# Minibinder design against a Micromonospora RNA polymerase sigma-70 region 2 domain-containing protein

Target sequence: MPVSPVYVVPGPESANDLVKRVADRDRAAFGRLYRRLVRVVFIQVCEIVGRPSVAVAVTRAVFVEVWQLAPRCAVGQVDGLAWVAAIADRRAAERLREIDGPPRPSAPDTTSSSVAN

Starting binder: MKKLRLIIEPDELPDDPDMPFFNARVYDVDDDEPDEDYAAHAVYYDDDDDDDDYPFSVLVYSSNGDTYLFDFYPDELDNFPDGTNELEIEIPEQ

Here is the predicted structure of the unmutated complex.
Amino acid sequence: MPVSPVYVVPGPESANDLVKRVADRDRAAFGRLYRRLVRVVFIQVCEIVGRPSVAVAVTRAVFVEVWQLAPRCAVGQVDGLAWVAAIADRRAAERLREIDGPPRPSAPDTTSSSVAN
Amino acid sequence: MKKLRLIIEPDELPDDPDMPFFNARVYDVDDDEPDEDYAAHAVYYDDDDDDDDYPFSVLVYSSNGDTYLFDFYPDELDNFPDGTNELEIEIPEQ
Repeated sequence: MPVSPVYVVPGPESANDLVKRVADRDRAAFGRLYRRLVRVVFIQVCEIVGRPSVAVAVTRAVFVEVWQLAPRCAVGQVDGLAWVAAIADRRAAERLREIDGPPRPSAPDTTSSSVAN
Repeated sequence: MKKLRLIIEPDELPDDPDMPFFNARVYDVDDDEPDEDYAAHAVYYDDDDDDDDYPFSVLVYSSNGDTYLFDFYPDELDNFPDGTNELEIEIPEQ
């Protein structure tokens, strides 16, 4: 019996279930997790970094980290969506900081007087 | 109604050869420079489940916040998996 209706999936896999499968190196689960979350992650990152080319690079890095760290973090994790969102926040903030603050080592304005920044 | 060229090629990142990402770049149809209003990346997954029948997904992001998803089968990509593939796509103008 060919399954034509969209109901062929008797219950969509949860993000937690997909992360568990990704921890077992399941590429199909990674693709499904990516497709489910990539738009939300991109929007979240873009709100932080502002430019789509930067946001695309950060979004890619988020999912690279998901792929690489799922074996270590997914076991015992309660909420896969929150885990991915936290990665996105962290990487976007780090990238924004890299863009904004290159001159730290050579400008030791520990003196308090010039708070230009 | 805007026509764009999508260039997809294998990812050369050395850290994880199992990573399912491909590089993707978006160009104007008449230009050799990437279109700064659009960015893209592509994911390949070999899905043995029969219901996920698009093993190659490309997301195109617009600077105005819209996203567009294009799904391809491998036989639509003449140089898959090891070469560069160029595709024409159309998106709504905003």

All structures here are computed, as is every verdict on whether a change strengthens, weakens or preserves binding; none is measured.

## The helical face around target Phe30 and Trp67

Histidine in place of binder Tyr45 is predicted to be harmless, with no clear gain either. The tyrosine, in a loop, lies against target Arg27 and Gly31 and hydrogen-bonds to Arg35, while the shorter histidine reaches only Gly31. The arginine contacts seem dispensable here, and the starting sequence remains the working design.

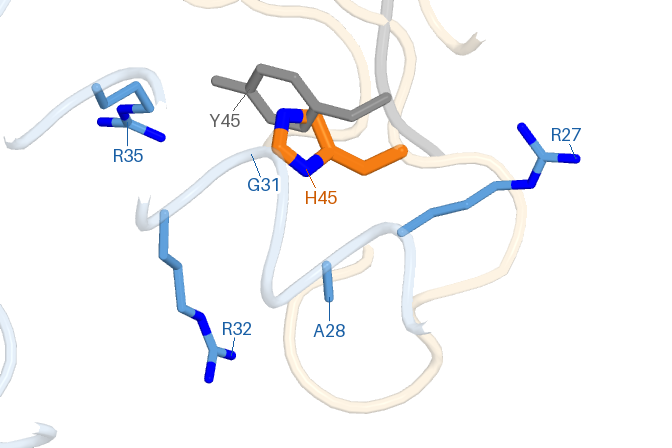
Histidine in place of binder Tyr45 near target Arg27, Gly31 and Arg35, with the old side chain gray, the new one orange and target residues blue. The close-ups each come from a single predicted structure, whose polar contacts are dashed; the description keeps to bonds found in a majority of the models.

With leucine in place of binder Met19, predicted affinity is higher. Methionine at this loop position rests on target Val64 and Trp67; leucine keeps both and adds Phe30. A branched, less flexible side chain probably fits this hydrophobic patch more snugly. Elsewhere, binder Asp15 gains a salt bridge to target Arg60, while hydrogen bonds to target Arg27 and Arg35 are lost. This mutant becomes the working design.

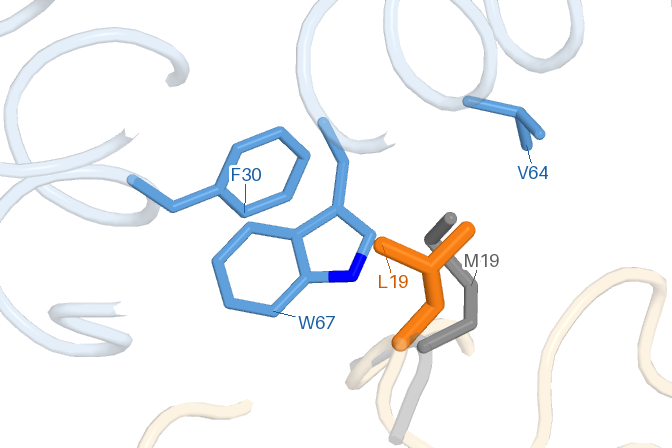
Leucine in place of binder Met19, with target Phe30, Val64 and Trp67.

Isoleucine in place of binder Val43 ranks level with the working design. Valine, on the third strand, touches target Tyr34, and the extra carbon of isoleucine extends the contact to Phe30. The site accepts either branched residue without rewarding the larger, so valine stays.

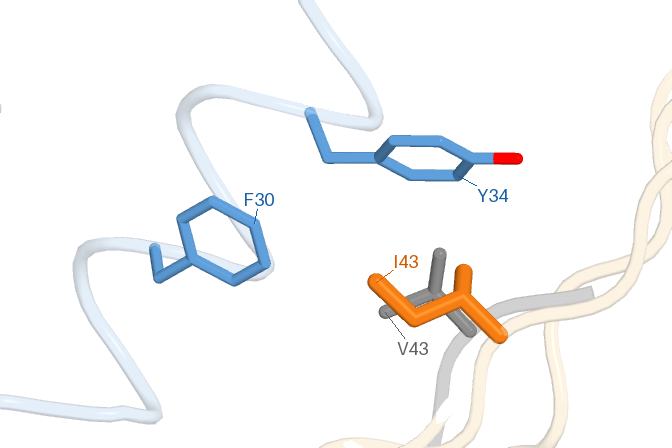
Isoleucine in place of binder Val43, with target Phe30 and Tyr34.

Methionine in place of binder Pro20 is predicted to be very harmful. The proline only grazes target Arg27, yet without it the binder cannot be placed reliably on the target. So light a contact does not explain so large a loss. More likely, the rigid ring shapes the loop that presents binder Leu19 and Phe21. Proline is kept.

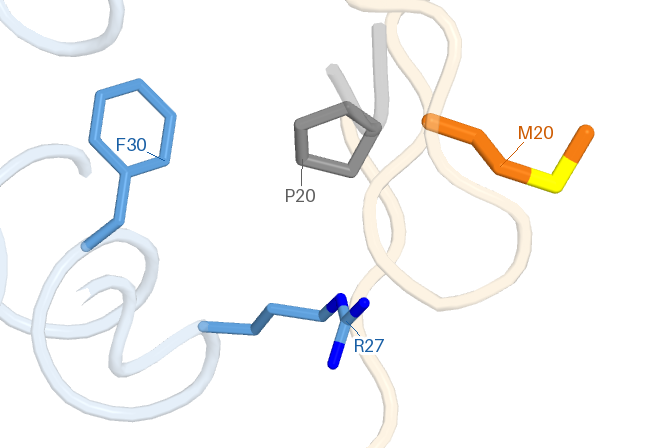
Methionine in place of binder Pro20, with target Arg27 and Phe30.

A mutant with lysine in place of binder Asp18 underperforms in silico and is dropped. The aspartate lies against target Trp67, whereas the lysine mutant has no trustworthy bound arrangement from which to read contacts. Reversing the charge may be costly because target Arg25 and Arg27 are nearby.

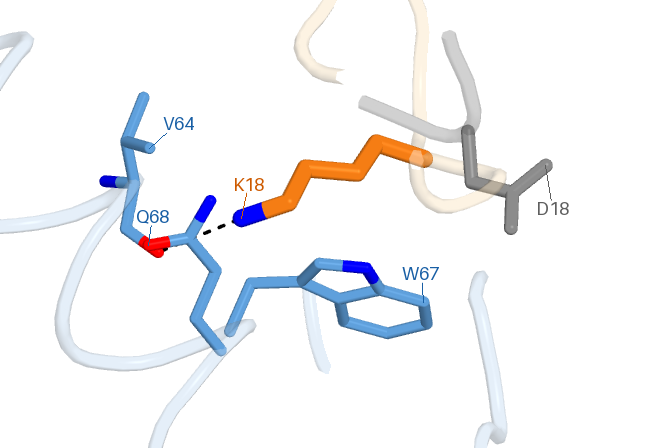
Lysine in place of binder Asp18, with target Val64, Trp67 and Gln68.

## The target's N-terminal segment and the patch at Val56

Lysine in place of binder Glu90 leaves predicted affinity about the same. On the sixth strand, the glutamate touches target Pro2 and Ser4, hydrogen-bonds to Ser4 and pairs backbone to backbone with Val3. Lysine holds none of these steadily, though binder Asp18 regains its backbone hydrogen bond to target Arg27. The contacts at position 90 appear to count for little, and the working design is unchanged.

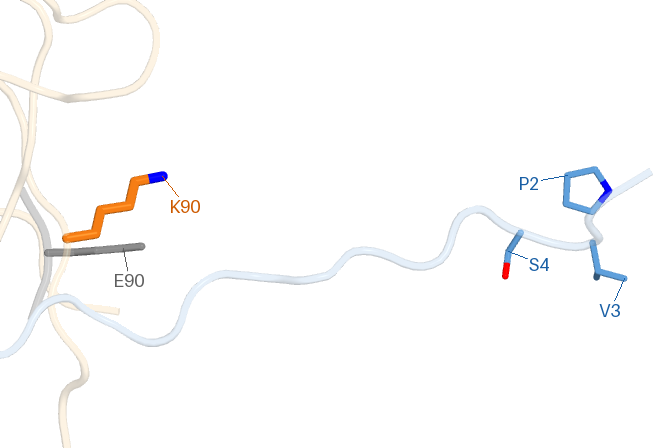
Lysine in place of binder Glu90, with target Pro2, Val3 and Ser4.

Asparagine in place of binder Phe70 ranks lower. From the fifth strand, the phenyl ring covers target Val3, Ser4 and Pro5, but the small, polar asparagine makes no lasting contact. Binder Leu59 and Tyr61 also lose packing around target Phe42 and Pro52. The target's N-terminal segment probably needs a broad nonpolar surface to lie on, so phenylalanine stays.

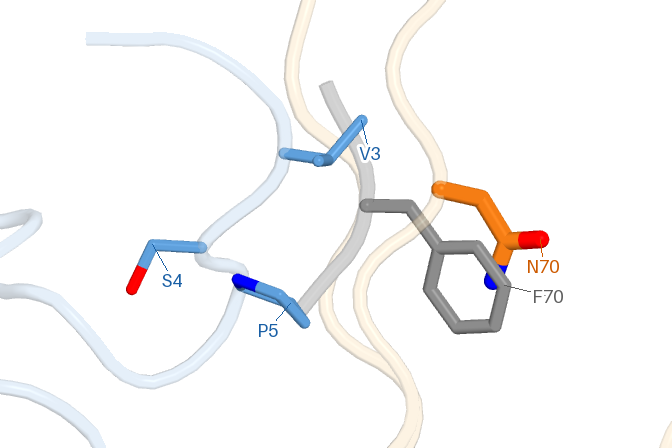
Asparagine in place of binder Phe70, with target Val3, Ser4 and Pro5.

Methionine in place of binder Ala39 makes no clear difference to the ranking. Alanine, on the third strand, meets target Pro52 and Val56; methionine keeps Val56 and trades Pro52 for Ser53. Binder His41 gains a hydrogen bond to the backbone of target Val56, but binder Leu19 leaves target Phe30 and the salt bridge from binder Asp15 disappears. Gains and losses may cancel, and the change is not kept.

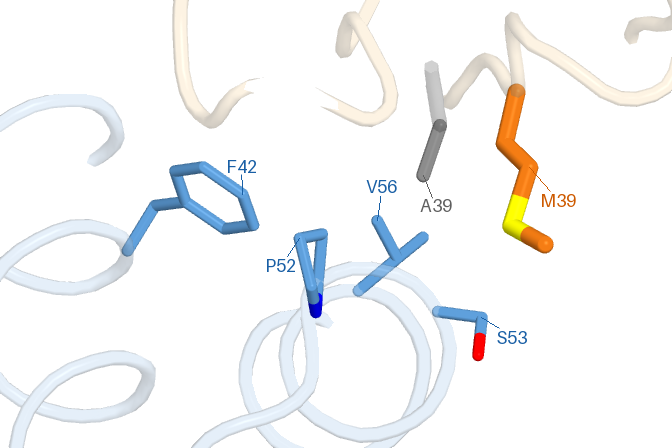
Methionine in place of binder Ala39, with target Pro52, Ser53 and Val56.

Glutamine in place of binder Glu90 is predicted to be harmless. The amide has nearly the shape of the acid and preserves the contact with target Pro2 and the hydrogen bonds to Val3 and Ser4, giving up only the packing on Ser4. Since acidic, neutral and basic residues rank alike, charge seems unimportant here. Glutamate remains.

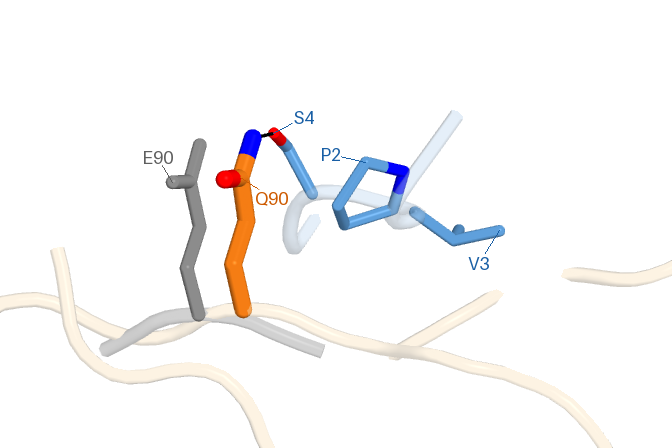
Glutamine in place of binder Glu90, with target Pro2, Val3 and Ser4.

## The binder's aspartate-rich loop and sixth strand

With valine in place of binder Tyr54, the ranking holds steady. This loop tyrosine just brushes target Arg35, and valine has no persistent contact. The ring evidently offers the target little, but removing it brings no benefit, so the change is set aside.

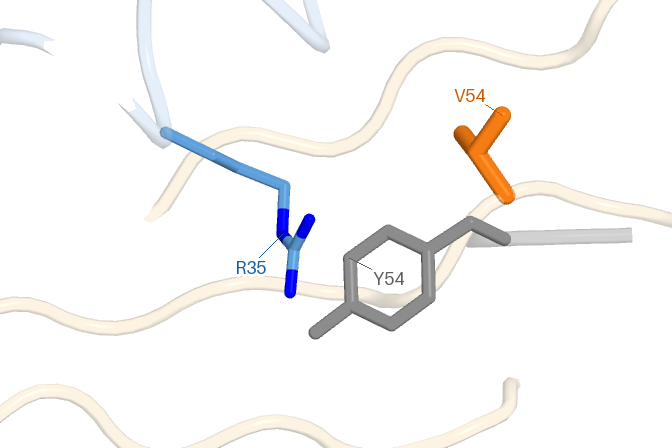
Valine in place of binder Tyr54, with target Arg35.

Glutamine in place of binder Asp52 is likewise neutral in silico and is not adopted. Neither residue engages the target steadily from this loop position. Some contacts lapse elsewhere, including a hydrogen bond from binder Ser57 to target Arg35, at no apparent cost.

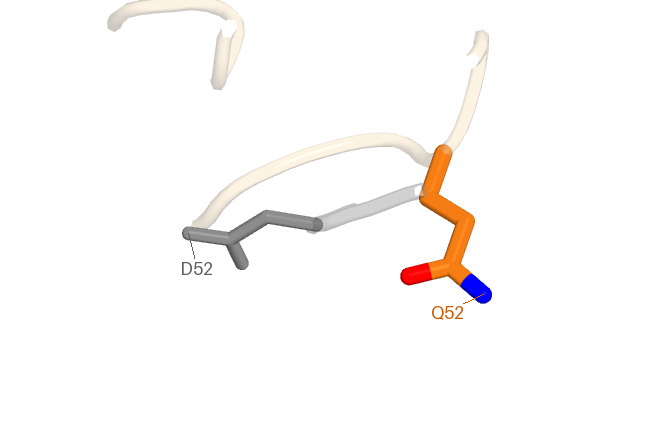
Glutamine in place of binder Asp52, with the old binder laid onto the new pose and no target residue close enough to draw.

Predicted affinity is lower with tyrosine in place of binder Glu88. The glutamate, on the sixth strand, rests on target Pro2 and forms a backbone hydrogen bond with Val3, and the tyrosine maintains neither. The bulky ring may disturb the way the target's N-terminal segment lines up with this strand. However, similar contacts are lost without penalty at binder position 90, so they may not be the whole explanation. Glu88 is retained.

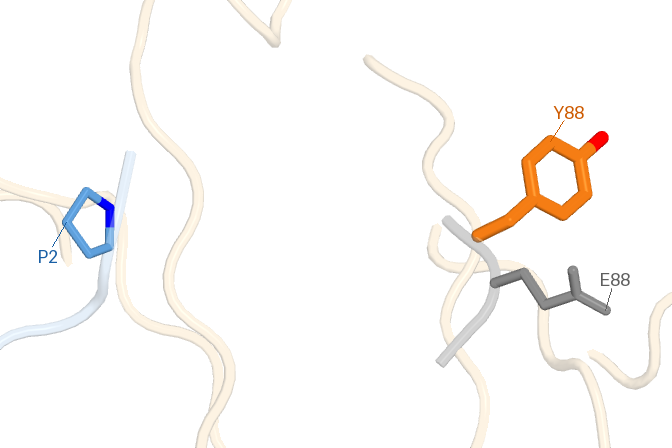
Tyrosine in place of binder Glu88, with target Pro2.

## The binder loop and strand facing target Trp67 and Arg60

Arginine in place of binder Asp18 is predicted to be harmful. As with lysine, a residue that lies against target Trp67 gives way to a long positive side chain, and no dependable model of the complex emerges. The agreement between the basic residues supports the idea of repulsion from the target's arginines. Aspartate stays.

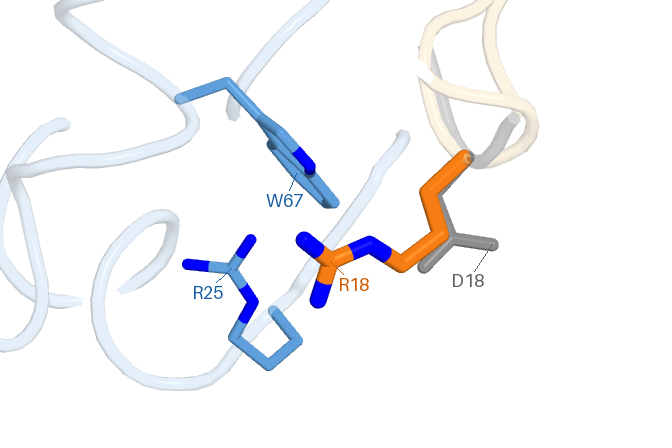
Arginine in place of binder Asp18, with target Arg25 and Trp67.

The mutant with methionine in place of binder Phe21 ranks lower and is discarded. Both side chains touch target Phe30 and Arg60 from the second strand, but with methionine the binder shifts on the target. Binder Asp15 loses its salt bridge to target Arg60 and its contact with Val64, and binder Leu19 comes off target Phe30. New contacts from binder Asp18 and Pro20 do not make up for it. A flat, rigid ring probably fixes the binder's position better than a flexible chain.

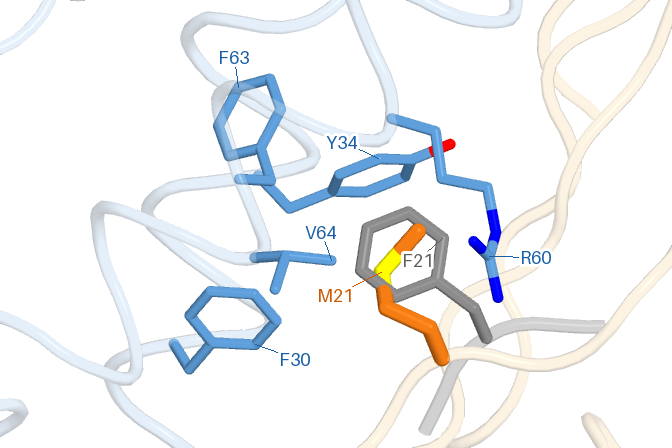
Methionine in place of binder Phe21, with target Phe30, Tyr34, Arg60, Phe63 and Val64.

Leucine in place of binder Asp16 underperforms in silico. The aspartate sits in the loop at the fringe of target Trp67 and Gln68, and the leucine mutant's placement is too uncertain to interpret. These faint contacts do not account for the result; the aspartate may support the loop's shape or suit a partly exposed, polar site. It remains in the working design.

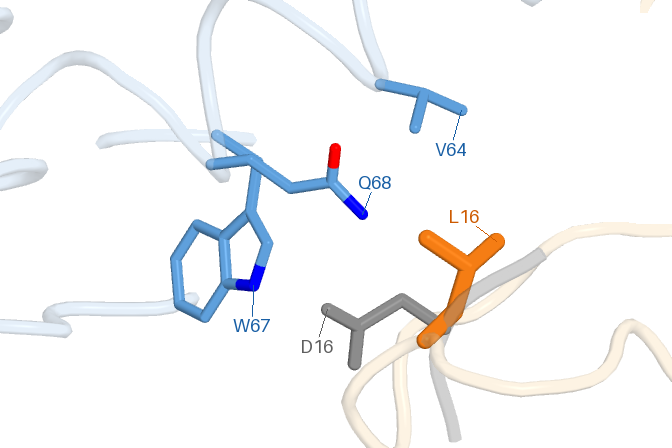
Leucine in place of binder Asp16, laid onto the earlier design's pose, with target Val64, Trp67 and Gln68.

## The surfaces at target Arg27 and Phe42

Proline in place of binder Asp46 is predicted to be helpful, and this mutant becomes the working design. The aspartate has no stable target contact, whereas proline lies against target Arg27. Next door, binder Tyr45 gains packing on target Phe30 and Tyr34, although binder Leu19 loses target Val64 and binder Ser57 loses its packing on target Arg35. Proline plausibly stiffens the loop while offering a nonpolar face to the arginine's hydrocarbon stem.

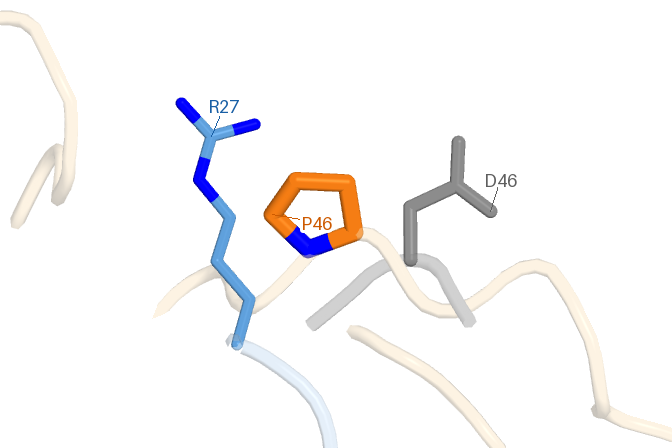
Proline in place of binder Asp46, with target Arg27.

With alanine in place of binder Tyr61, predicted affinity is much higher. The tyrosine, on the fourth strand, touches target Phe42 and Pro52, and alanine keeps only Phe42. On the neighboring strand, binder Ala39 now reaches target Ser53, and binder His41 meets target Thr59 and hydrogen-bonds to the backbone of Val56. Binder His41 and Tyr45 both stop packing against target Tyr34. The large ring may have been crowding the interface, so that removing it lets the sheet settle against the helices. The change is carried into the working design.

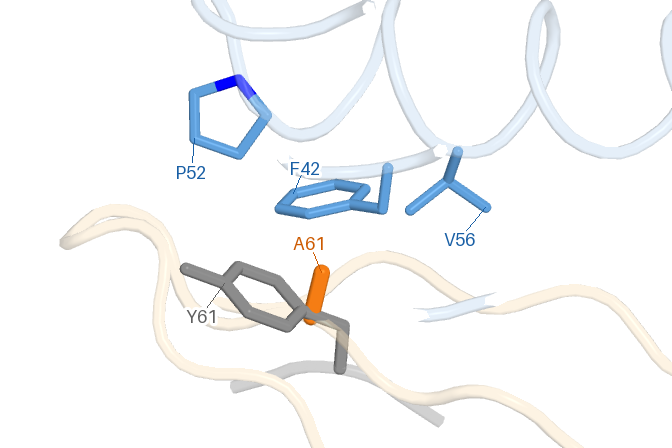
Alanine in place of binder Tyr61, with target Phe42, Pro52 and Val56.

Glutamate in place of binder Asp18 ranks about the same as the working design. Both acids lie against target Trp67 and make a backbone hydrogen bond with Arg27. The longer glutamate adds a salt bridge to target Arg25 and a hydrogen bond to Trp67, but these bring no clear benefit, perhaps because they are exposed to water. Its tolerance suggests that charge, more than length, is the trouble with lysine and arginine. Aspartate is kept.

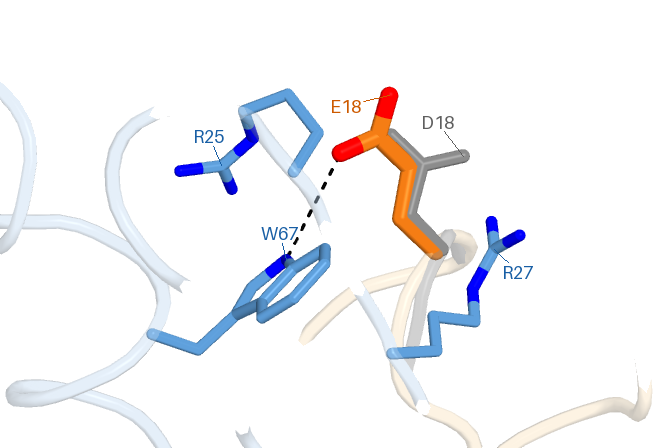
Glutamate in place of binder Asp18, with target Arg25, Arg27 and Trp67.

## The whole interface

The best design carries leucine in place of Met19, proline in place of Asp46 and alanine in place of Tyr61. It ranks far higher than the starting binder, and its interface is predicted with confidence.

Final binder: MKKLRLIIEPDELPDDPDLPFFNARVYDVDDDEPDEDYAAHAVYYPDDDDDDDYPFSVLVASSNGDTYLFDFYPDELDNFPDGTNELEIEIPEQ

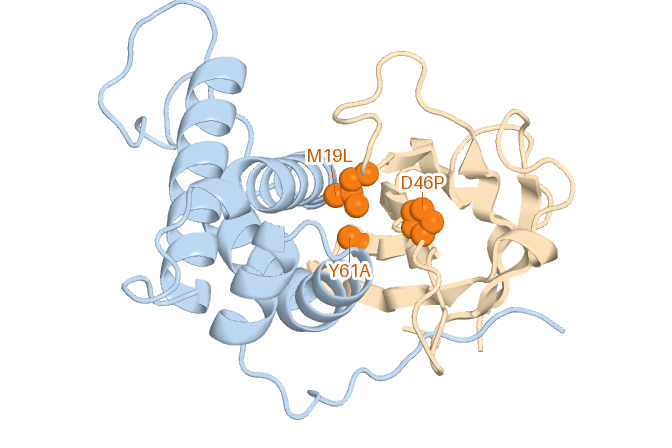
The final complex, with the target pale blue, the binder pale orange and the side chains that differ from the start as orange spheres.

Against target Phe30, Val64 and Trp67, the predictions favor a well-shaped hydrophobic surface: leucine at binder position 19, proline at 20 and phenylalanine at 21. Methionine ranks lower at each. The same loop does best with acidic residues, Asp16 and either aspartate or glutamate at 18, and the predictions argue against leucine at 16 or a positive charge at 18. Binder Asp11, Asp15 and Asp71 form modelled salt bridges with target Arg60 and Arg35, though none is tested by substitution.

On the binder's sheet, the predictions favor a small side chain at 61, opposite target Phe42, where trimming the tyrosine gives the largest gain. Valine or isoleucine serves at 43, against target Tyr34, and proline is preferred to aspartate at 46, beside target Arg27. Along the target's N-terminal segment, they favor an aromatic ring over a small polar group at binder position 70, and glutamate over tyrosine at 88. Binder positions 39, 45, 52, 54 and 90 tolerate the changes tried. Overall, this target is predicted to reward fit and loop shape, while extra bulk or added contacts alone do not ensure a better design.